# Editing an antibody Fv against a helix-turn-helix domain protein

Target, a helix-turn-helix domain protein: MRVAFAKALKNARKSRELTQEDFSGVSSRTYLSSLERGQKSPTLDKLQTLAQTIGIHCLSLIALTYLYSEKEKDLETLLLRIKNEVESIKKH

Starting Fv, numbered sequentially along each chain: VH: QVQLVQSGAEVKKPGASVKVSCKASGYTYPANIMHWVRQAPGQGLEWMGYIKFASRRAKYNEKFKGKATMTSDTSASTAYMELSSLRSDDTAVYYCARGALYTIFFGYWGQGTTVTVSS VL: DIVMTQSPSTLSASVGDRVTITCKASQSVRMNLAWYQQKPGKAPKLLISDAAILQSGVPSRFSGSGSGTEFTLTISSLQPDDFATYFCQQGYNNIWTFGQGTKLEIK

Here is the predicted structure of the unmutated complex.
């Protein structure tokens, strides 16, 4: 999971032409480098601020992580599962 | 709650320069990119480029390279755009803009700064 | 460079009408397309991001569809507040390009 997340984070960052320096308001360069080397996992709060800096939903980083880890092969199937599970838990 | 407040209208002569400011407020965590958009009178919108607050690096639309210079002052939460060697066809409203939550598309806009270039 | 072409340039319609505005990209932008509304003297307002995602506070009569090179903005039942100019914008590959605009006028 850490290696897949590292790849997801690095690819998402590069897709917006951001350097690690562009995250200095929300994360140290050392911490961000550790994430992109697969050495650490972010907290939920850190995940949210990283995703917002990139301009994507934090769930997009998580979904991309699962696709890169090959735990999910098909994004549409993953999204359908999430929708069904969330709607069932909400009970409204 | 997020506000972008731009400097006031400017009237300039050809050959002069102008510097427009855009002050951001209401952010609890910095979105680090400010975009600039031009709209000539009666015309459409043109993306000019952006400035990244942390790295202070800009990216320009090719059309505006050499015309526009984008800078930032992170401590003041303010972005600047300078237009050089003004011509009458630089007369326009200039907007600053930032991405909305969860998107790269522009959910927050300044009120616009009118720059008029006339002899 | 990706060129964004809107049609029509001007549209006359009445309150209650269903209107459709089209935006065409010179090459695929996938789902990286937004729609904005602009009234005279005002900054643009983001209506729809990512081709079809309605922004908070935007009435449900607005909808977006399409992908790749062809996109539509639909207003299902025009209200008086909807007479404005509409712009599409692509955001593919960290470059943003607006369409030329569609002016929606009262008939």
């Amino acid at each position: 999971m850490r290696v897949a997340f590292a790849k997801a984070l690095k690819n998402a960052r590069k897709s917006r032409e951001l350097t690690q320096e562009d995250f200095s308001g929300v994360s140290s360069r050392t911490y961000l480098s550790s994430l992109e080397r697969g050495q650490k996992s972010p907290t939920l709060d850190k995940l949210q601020t990283l995703a917002q800096t990139i301009g994507i939903h934090c769930l997009s980083l998580i979904a991309l992580t699962y696709l890169y880890s090959e735990k999910e092969k098909d994004l549409e199937t993953l999204l359908l599962r999430i929708k069904n599970e969330v709607e069932s838990i909400k009970k409204h | 709650q997020v506000q972008l407040v731009q400097s006031g209208a400017e009237v300039k002569k050809p050959g002069a320069s102008v510097k427009v400011s855009c002050k951001a407020s209401g952010y609890t965590y910095p979105a680090n990119i400010m975009h600039w958009v031009r709209q000539a009178p009666g015309q459409g919108l043109e993306w000019m480029g952006y400035i990244k607050f942390a790295s202070r690096r800009a990216k320009y639309n090719e059309k505006f390279k050499g015309k526009a210079t984008m800078t930032s002052d992170t401590s003041a939460s303010t972005a600047y755009m300078e237009l050089s060697s003004l011509r009458s066809d630089d007369t326009a409203v200039y907007y600053c803009a930032r991405g909305a939550l969860y998107t790269i598309f522009f959910g927050y806009w300044g009120q616009g700064t009118t720059v008029t270039v006339s002899s | 460079d990706i060129v964004m072409t809107q049609s029509p340039s001007t549209l006359s319609a009445s309150v209650g009408d269903r209107v459709t505005i089209t935006c065409k990209a010179s090459q695929s932008v996938r789902m990286n397309l937004a729609w904005y509304q602009q009234k005279p003297g005002k900054a643009p307002k983001l209506l729809i991001s990512d081709a079809a995602i309605l922004q908070s506070g935007v009435p449900s009569r607005f909808s977006g569809s399409g992908s790749g090179t062809e996109f539509t903005l639909t207003i299902s039942s025009l209200q008086p507040d909807d007479f404005a100019t509409y712009f599409c914008q692509q955001g593919y590959n960290n470059i943003w390009t607006f369409g030329q605009g569609t002016k929606l006028e009262i008939k």

All structures and effects described here are computed rather than measured, and real binding may differ.

## Around target R16, E17, D22 and H57

What happens to binding when the Fv carries light-chain N94->W?

Result: Binding is predicted to deteriorate. In CDR-L3, N94 rests against target R16 and E17, hydrogen bonding to the backbone of R16 and to E17. Tryptophan keeps the packing but makes neither bond, which suggests that bulk cannot replace a small polar group here. The starting design remains the parent, the best design so far and the base for the next mutant.

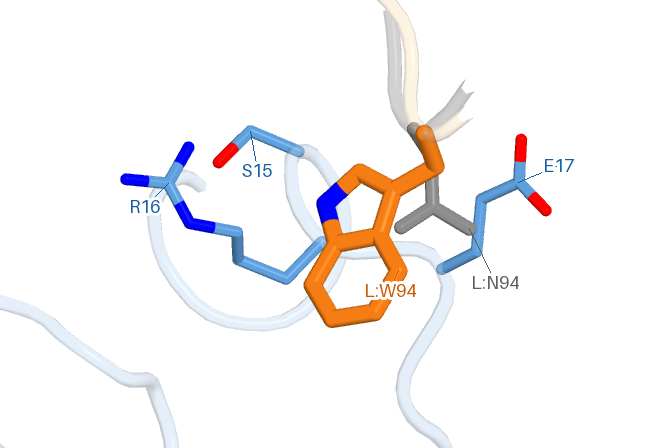
Light-chain N94->W beside target S15, R16 and E17, with the old side chain gray, the new one orange and target residues blue. In every panel, a dashed line is a polar contact in that particular model; the text goes by what most predictions agree on, which may be fewer bonds.

Does the heavy-chain K59->L mutant hold onto the target as well as the parent?

Result: No, it is expected to hold on far less well. K59, in CDR-H2, forms a salt bridge with target E17. Leucine has no charge to offer the glutamate, and the mutant cannot be placed reliably on the target. The charge pair probably helps anchor the Fv, and K59 stays.

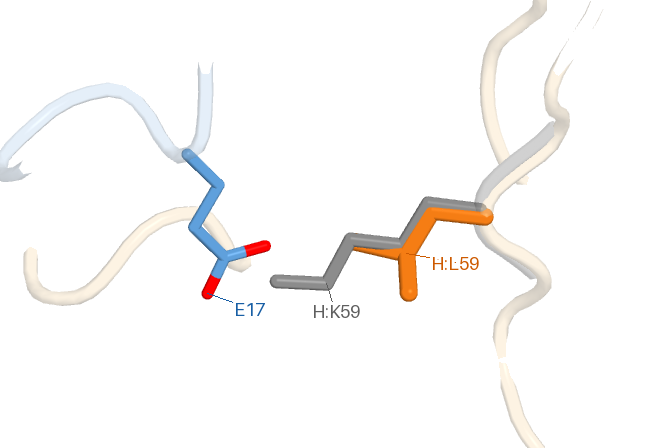
Heavy-chain K59->L near target E17, with the mutant overlaid on the parent's pose.

Does binding rise after heavy-chain S55->R and Y102->T?

Result: No, predicted binding falls sharply. In the parent, S55 in CDR-H2 hydrogen bonds to target D22, while Y102 in CDR-H3 lies against target H57. The mutant has no dependable bound structure. Arginine may be too long for the serine's place, or threonine too small to replace the ring, but the effects cannot be separated. Both edits are dropped.

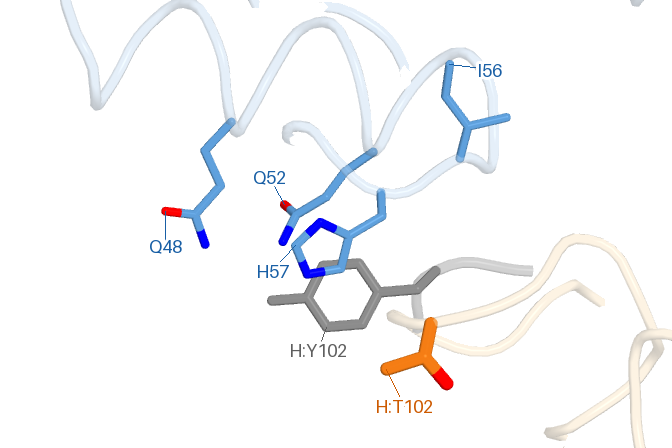
Heavy-chain Y102->T overlaid on the parent's pose, with target Q48, Q52, I56 and H57.

## Heavy-chain positions 29 and 50

Is the heavy-chain Y29->L mutant a stronger binder than the parent?

Result: No, the two are predicted to be about equivalent. Y29, in CDR-H1, leans on target T49 and Q52, whereas leucine makes no lasting contact. The ring's packing therefore seems to contribute little. The parent is unchanged.

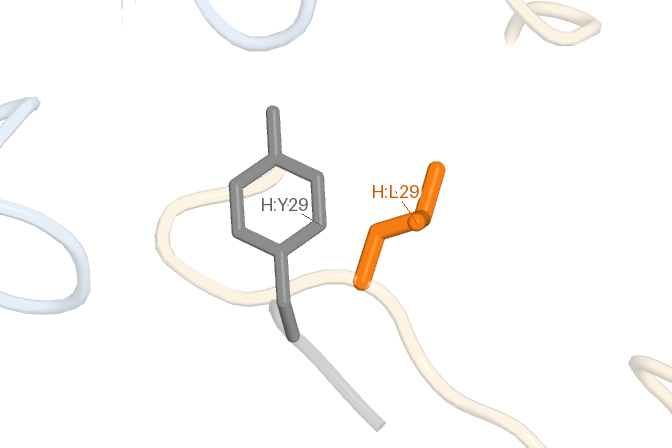
Heavy-chain Y29->L, with the parent overlaid on the mutant's pose and no target residue near enough to draw.

Does heavy-chain Y29->N cost anything in binding?

Result: No, modelled binding holds. The small asparagine only grazes target Q52, again suggesting that the ring is dispensable. Elsewhere, light-chain N94 trades its hydrogen bond to target E17 for one to the backbone of target S15. With no clear gain, the edit is not kept.

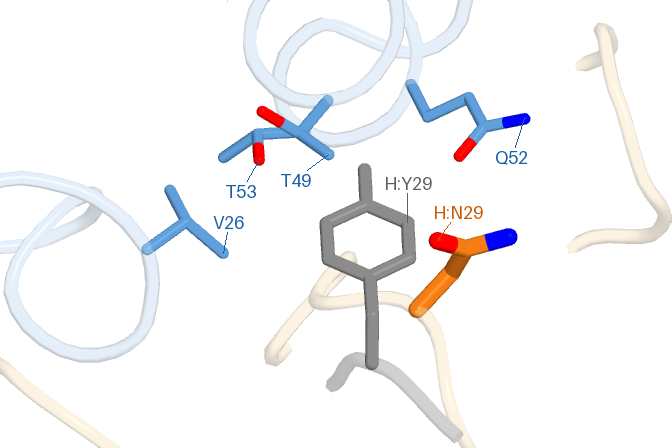
Heavy-chain Y29->N with target V26, T49, Q52 and T53.

Does the mutant with heavy-chain Y29->H and Y50->H lose affinity?

Result: No, predicted affinity is roughly preserved. H29 touches target Q52 and hydrogen bonds to it, and heavy-chain Y102 now reaches Q52 too. In CDR-H2, Y50 only brushes target R16 and E17, and H50 has no consistent partner. Light-chain N94 again switches its bond from target E17 to the S15 backbone. The new contacts bring no net benefit, so the parent stands.

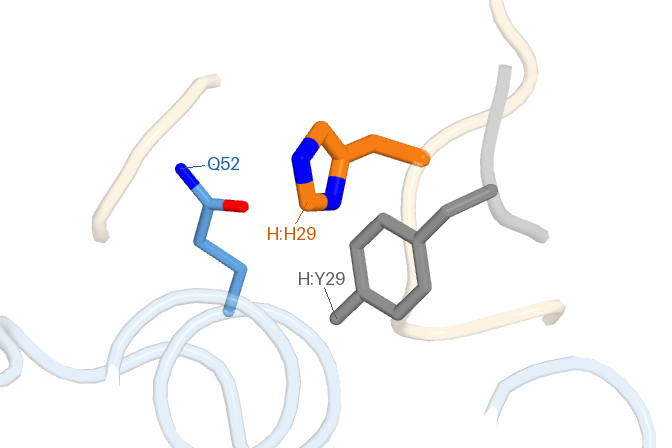
Heavy-chain Y29->H beside target Q52, with the parent overlaid on the mutant's pose.

## CDR-H2, CDR-H3 and CDR-L3

What happens to binding with heavy-chain Y50->F and Y102->R?

Result: Binding is expected to deteriorate greatly. Phenylalanine removes the hydroxyl from a side chain that skims target R16 and E17, and arginine puts a flexible, charged group where a ring meets target H57. No trustworthy complex emerges. Both mutants that replace Y102 fare badly, hinting that its ring matters, but each carries a second edit. Neither edit is retained.

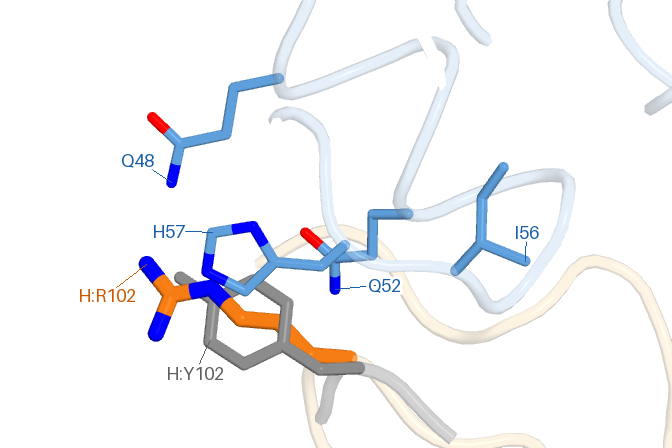
Heavy-chain Y102->R with target Q48, Q52, I56 and H57.

Does the heavy-chain T103->I mutant still grip the target as well as before?

Result: No, its computed grip is far weaker. T103, in CDR-H3, makes only glancing contact with target G55, yet the mutant finds no convincing position on the target. So light a contact does not explain the loss. The loop may need threonine's smaller size or its hydroxyl, and T103 stays.

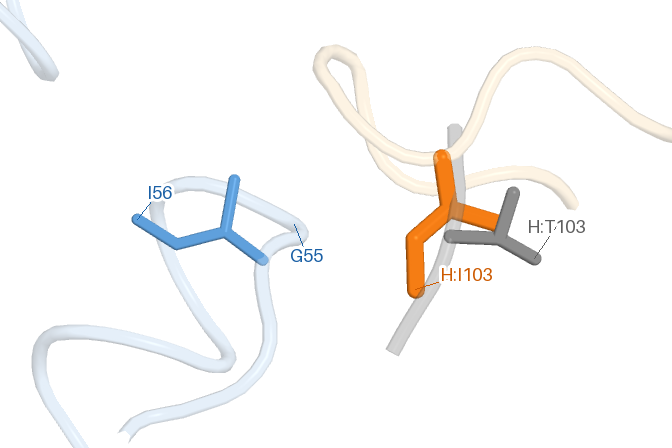
Heavy-chain T103->I beside target G55 and I56.

Does binding rise after heavy-chain S55->V and light-chain N94->S?

Result: No, it is predicted to fall steeply, and the bound arrangement becomes uncertain. Valine lacks the hydroxyl that S55 offers target D22. Serine at light-chain 94 is still polar but may be too short to bond with target R16 and E17. Either edit or both could be responsible, and the starting design remains the parent.

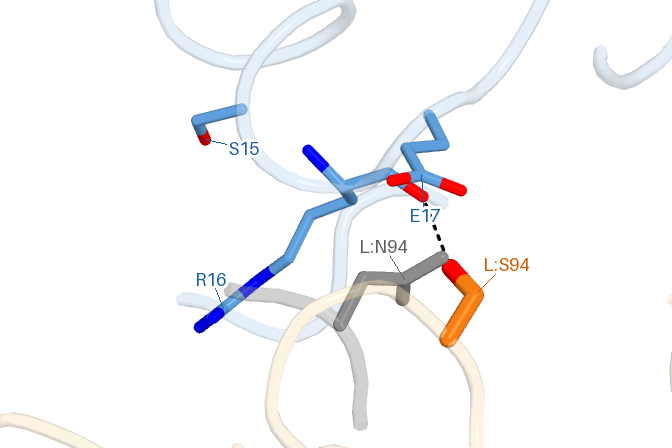
Light-chain N94->S with target S15, R16 and E17.

## The heavy-chain loops around target T53, R16 and D22

Is the heavy-chain P30->F mutant a stronger binder than the parent?

Result: Yes, it is predicted to be stronger. P30, in CDR-H1, sits against target V26, while phenylalanine just brushes target T53 in this structure. Light-chain N94 moves its bond from target E17 to the S15 backbone, but that also happens in mutants that gain nothing. The contacts leave the improvement unexplained, though removing proline may let the loop settle differently. This mutant becomes the parent.

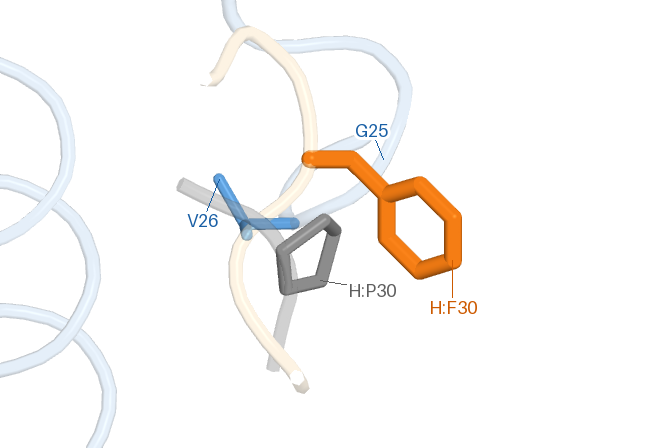
Heavy-chain P30->F near target G25 and V26.

Do heavy-chain G99->R and I104->K cost anything in binding?

Result: No, the mutant gains predicted binding. In CDR-H3, G99 has no stable target contact, whereas arginine hydrogen bonds to the backbone of target Q52 and T53. These lie near a helix end, where exposed carbonyls generally suit a positive donor. K104 lies against target R16, as isoleucine does in the parent.

Other heavy-chain contacts appear too: Y50 hydrogen bonds to target E17, K59 presses against that glutamate, and T103 forms a backbone-to-backbone hydrogen bond with target G55. This wider network plausibly explains the gain, which belongs to the pair of edits. Both enter the parent.

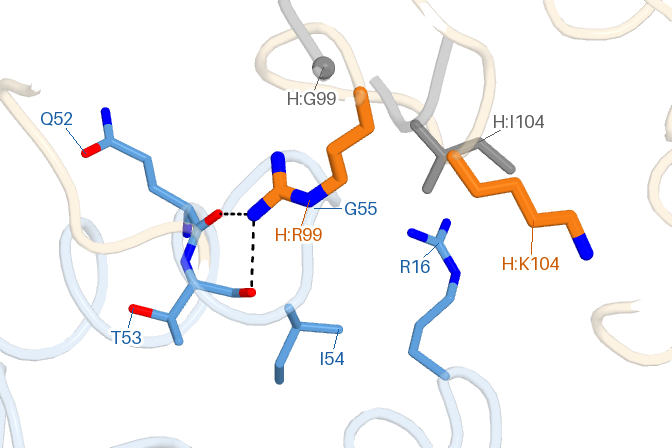
Heavy-chain G99->R and I104->K with target R16, Q52, T53, I54 and G55.

Does the mutant with heavy-chain F30->Y and S55->M lose affinity?

Result: Yes, modelled affinity is lost. In the current parent F30 rests on target V26, while tyrosine meets target T53 instead. Methionine touches target E21 but gives up the serine's hydrogen bond to target D22. That lost bond is a plausible cause, although the altered ring contact could matter too. Both edits are discarded.

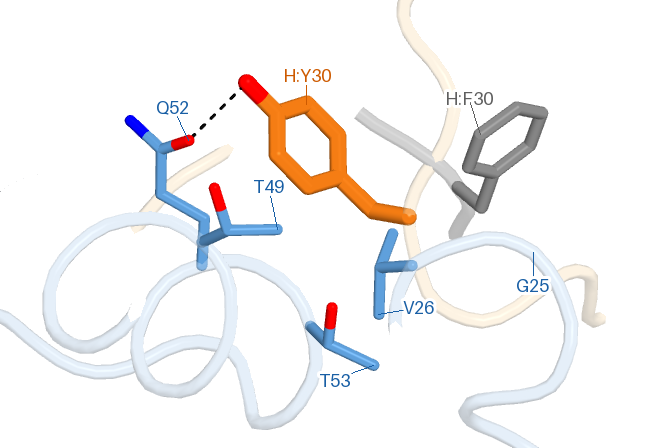
Heavy-chain F30->Y with target G25, V26, T49, Q52 and T53.

What happens to binding when the parent takes on heavy-chain N32->P?

Result: Binding is predicted to improve. N32, in CDR-H1, hydrogen bonds to the backbone of target D22, whereas proline nestles against target L18 and T53. Its nonpolar ring probably suits this patch and may also steady the loop. Heavy-chain S55 gains contact with target E21, while heavy-chain R99 comes close to the similarly charged target R16. The edit joins the parent.

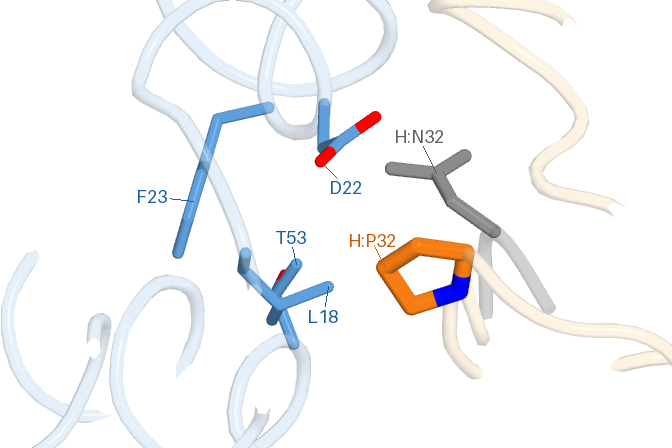
Heavy-chain N32->P among target L18, D22, F23 and T53.

Does the heavy-chain K104->V mutant hold on as well as the parent?

Result: Yes, it is expected to hold on about as well. Valine contacts target R16 just as lysine and isoleucine do, so this position seems to supply packing without needing a charge. The close approach of heavy-chain R99 to target R16 disappears, with no evident benefit. The parent keeps K104.

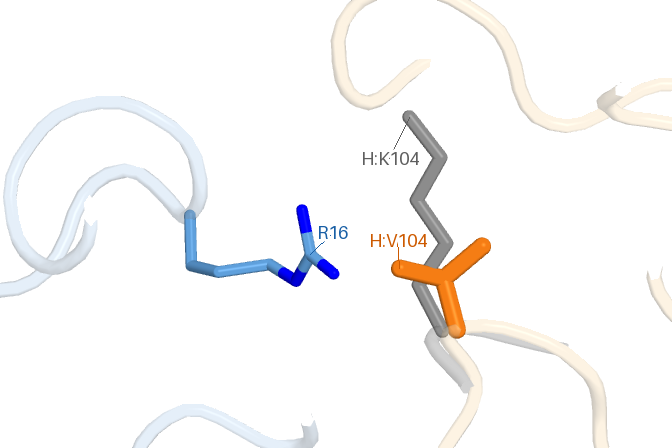
Heavy-chain K104->V beside target R16.

Does binding rise after heavy-chain K52->H and S55->Y?

Result: No, computed binding falls a long way. K52, in CDR-H2, forms a salt bridge with target D22 and a hydrogen bond to the backbone of target E17. Histidine touches and hydrogen bonds to D22 but makes neither of those links. Y55 lies on target T19 and E21, without the serine's bond to D22.

Heavy-chain P32 gains contact with target D22, and heavy-chain R99 is no longer close to target R16. These changes apparently cannot make up for the disrupted polar network, though neither edit can be blamed alone. The parent is retained.

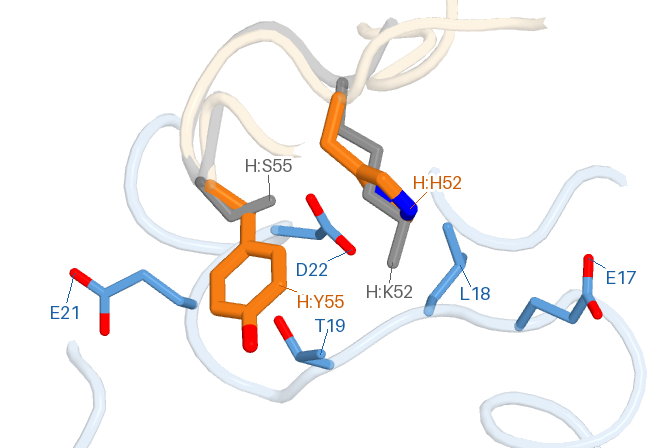
Heavy-chain K52->H and S55->Y with target E17, L18, T19, E21 and D22.

## The whole interface

The best design carries heavy-chain P30->F, N32->P, G99->R and I104->K. It is predicted to bind far better than the starting Fv, and its interface is modelled with confidence.

Final Fv: VH: QVQLVQSGAEVKKPGASVKVSCKASGYTYFAPIMHWVRQAPGQGLEWMGYIKFASRRAKYNEKFKGKATMTSDTSASTAYMELSSLRSDDTAVYYCARRALYTKFFGYWGQGTTVTVSS VL: DIVMTQSPSTLSASVGDRVTITCKASQSVRMNLAWYQQKPGKAPKLLISDAAILQSGVPSRFSGSGSGTEFTLTISSLQPDDFATYFCQQGYNNIWTFGQGTKLEIK

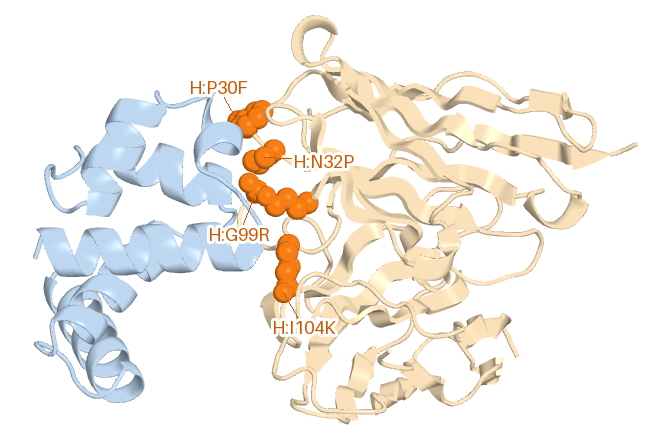
The final complex, with the target pale blue, the binder pale orange and side chains that differ from the start as orange spheres.

What does this target want from a binder?

The predictions favor positive and polar partners for its acidic residues: heavy-chain K59 and Y50 at target E17, and heavy-chain K52 with the small S55 at target D22. They also favor light-chain N94, whose amide can bond to the target backbone around S15 and R16.

In the heavy chain, the preferred CDR-H1 is nonpolar at two positions, with F30 by target V26 and P32 on target L18 and T53. The preferred CDR-H3 bonds to the target backbone through R99 and T103 and lays the Y102 ring on target I56 and H57, although the evidence for R99 and Y102 comes from paired edits. Heavy-chain positions 29 and 104 tolerate every side chain tried.

The predictions argue against leucine at heavy-chain 59, isoleucine at heavy-chain 103 and tryptophan at light-chain 94. Replacing heavy-chain K52, S55 or Y102 also looks risky, though none is tested alone. Above all, they discourage trading the salt bridges and polar network around target E17 and D22 for bulk.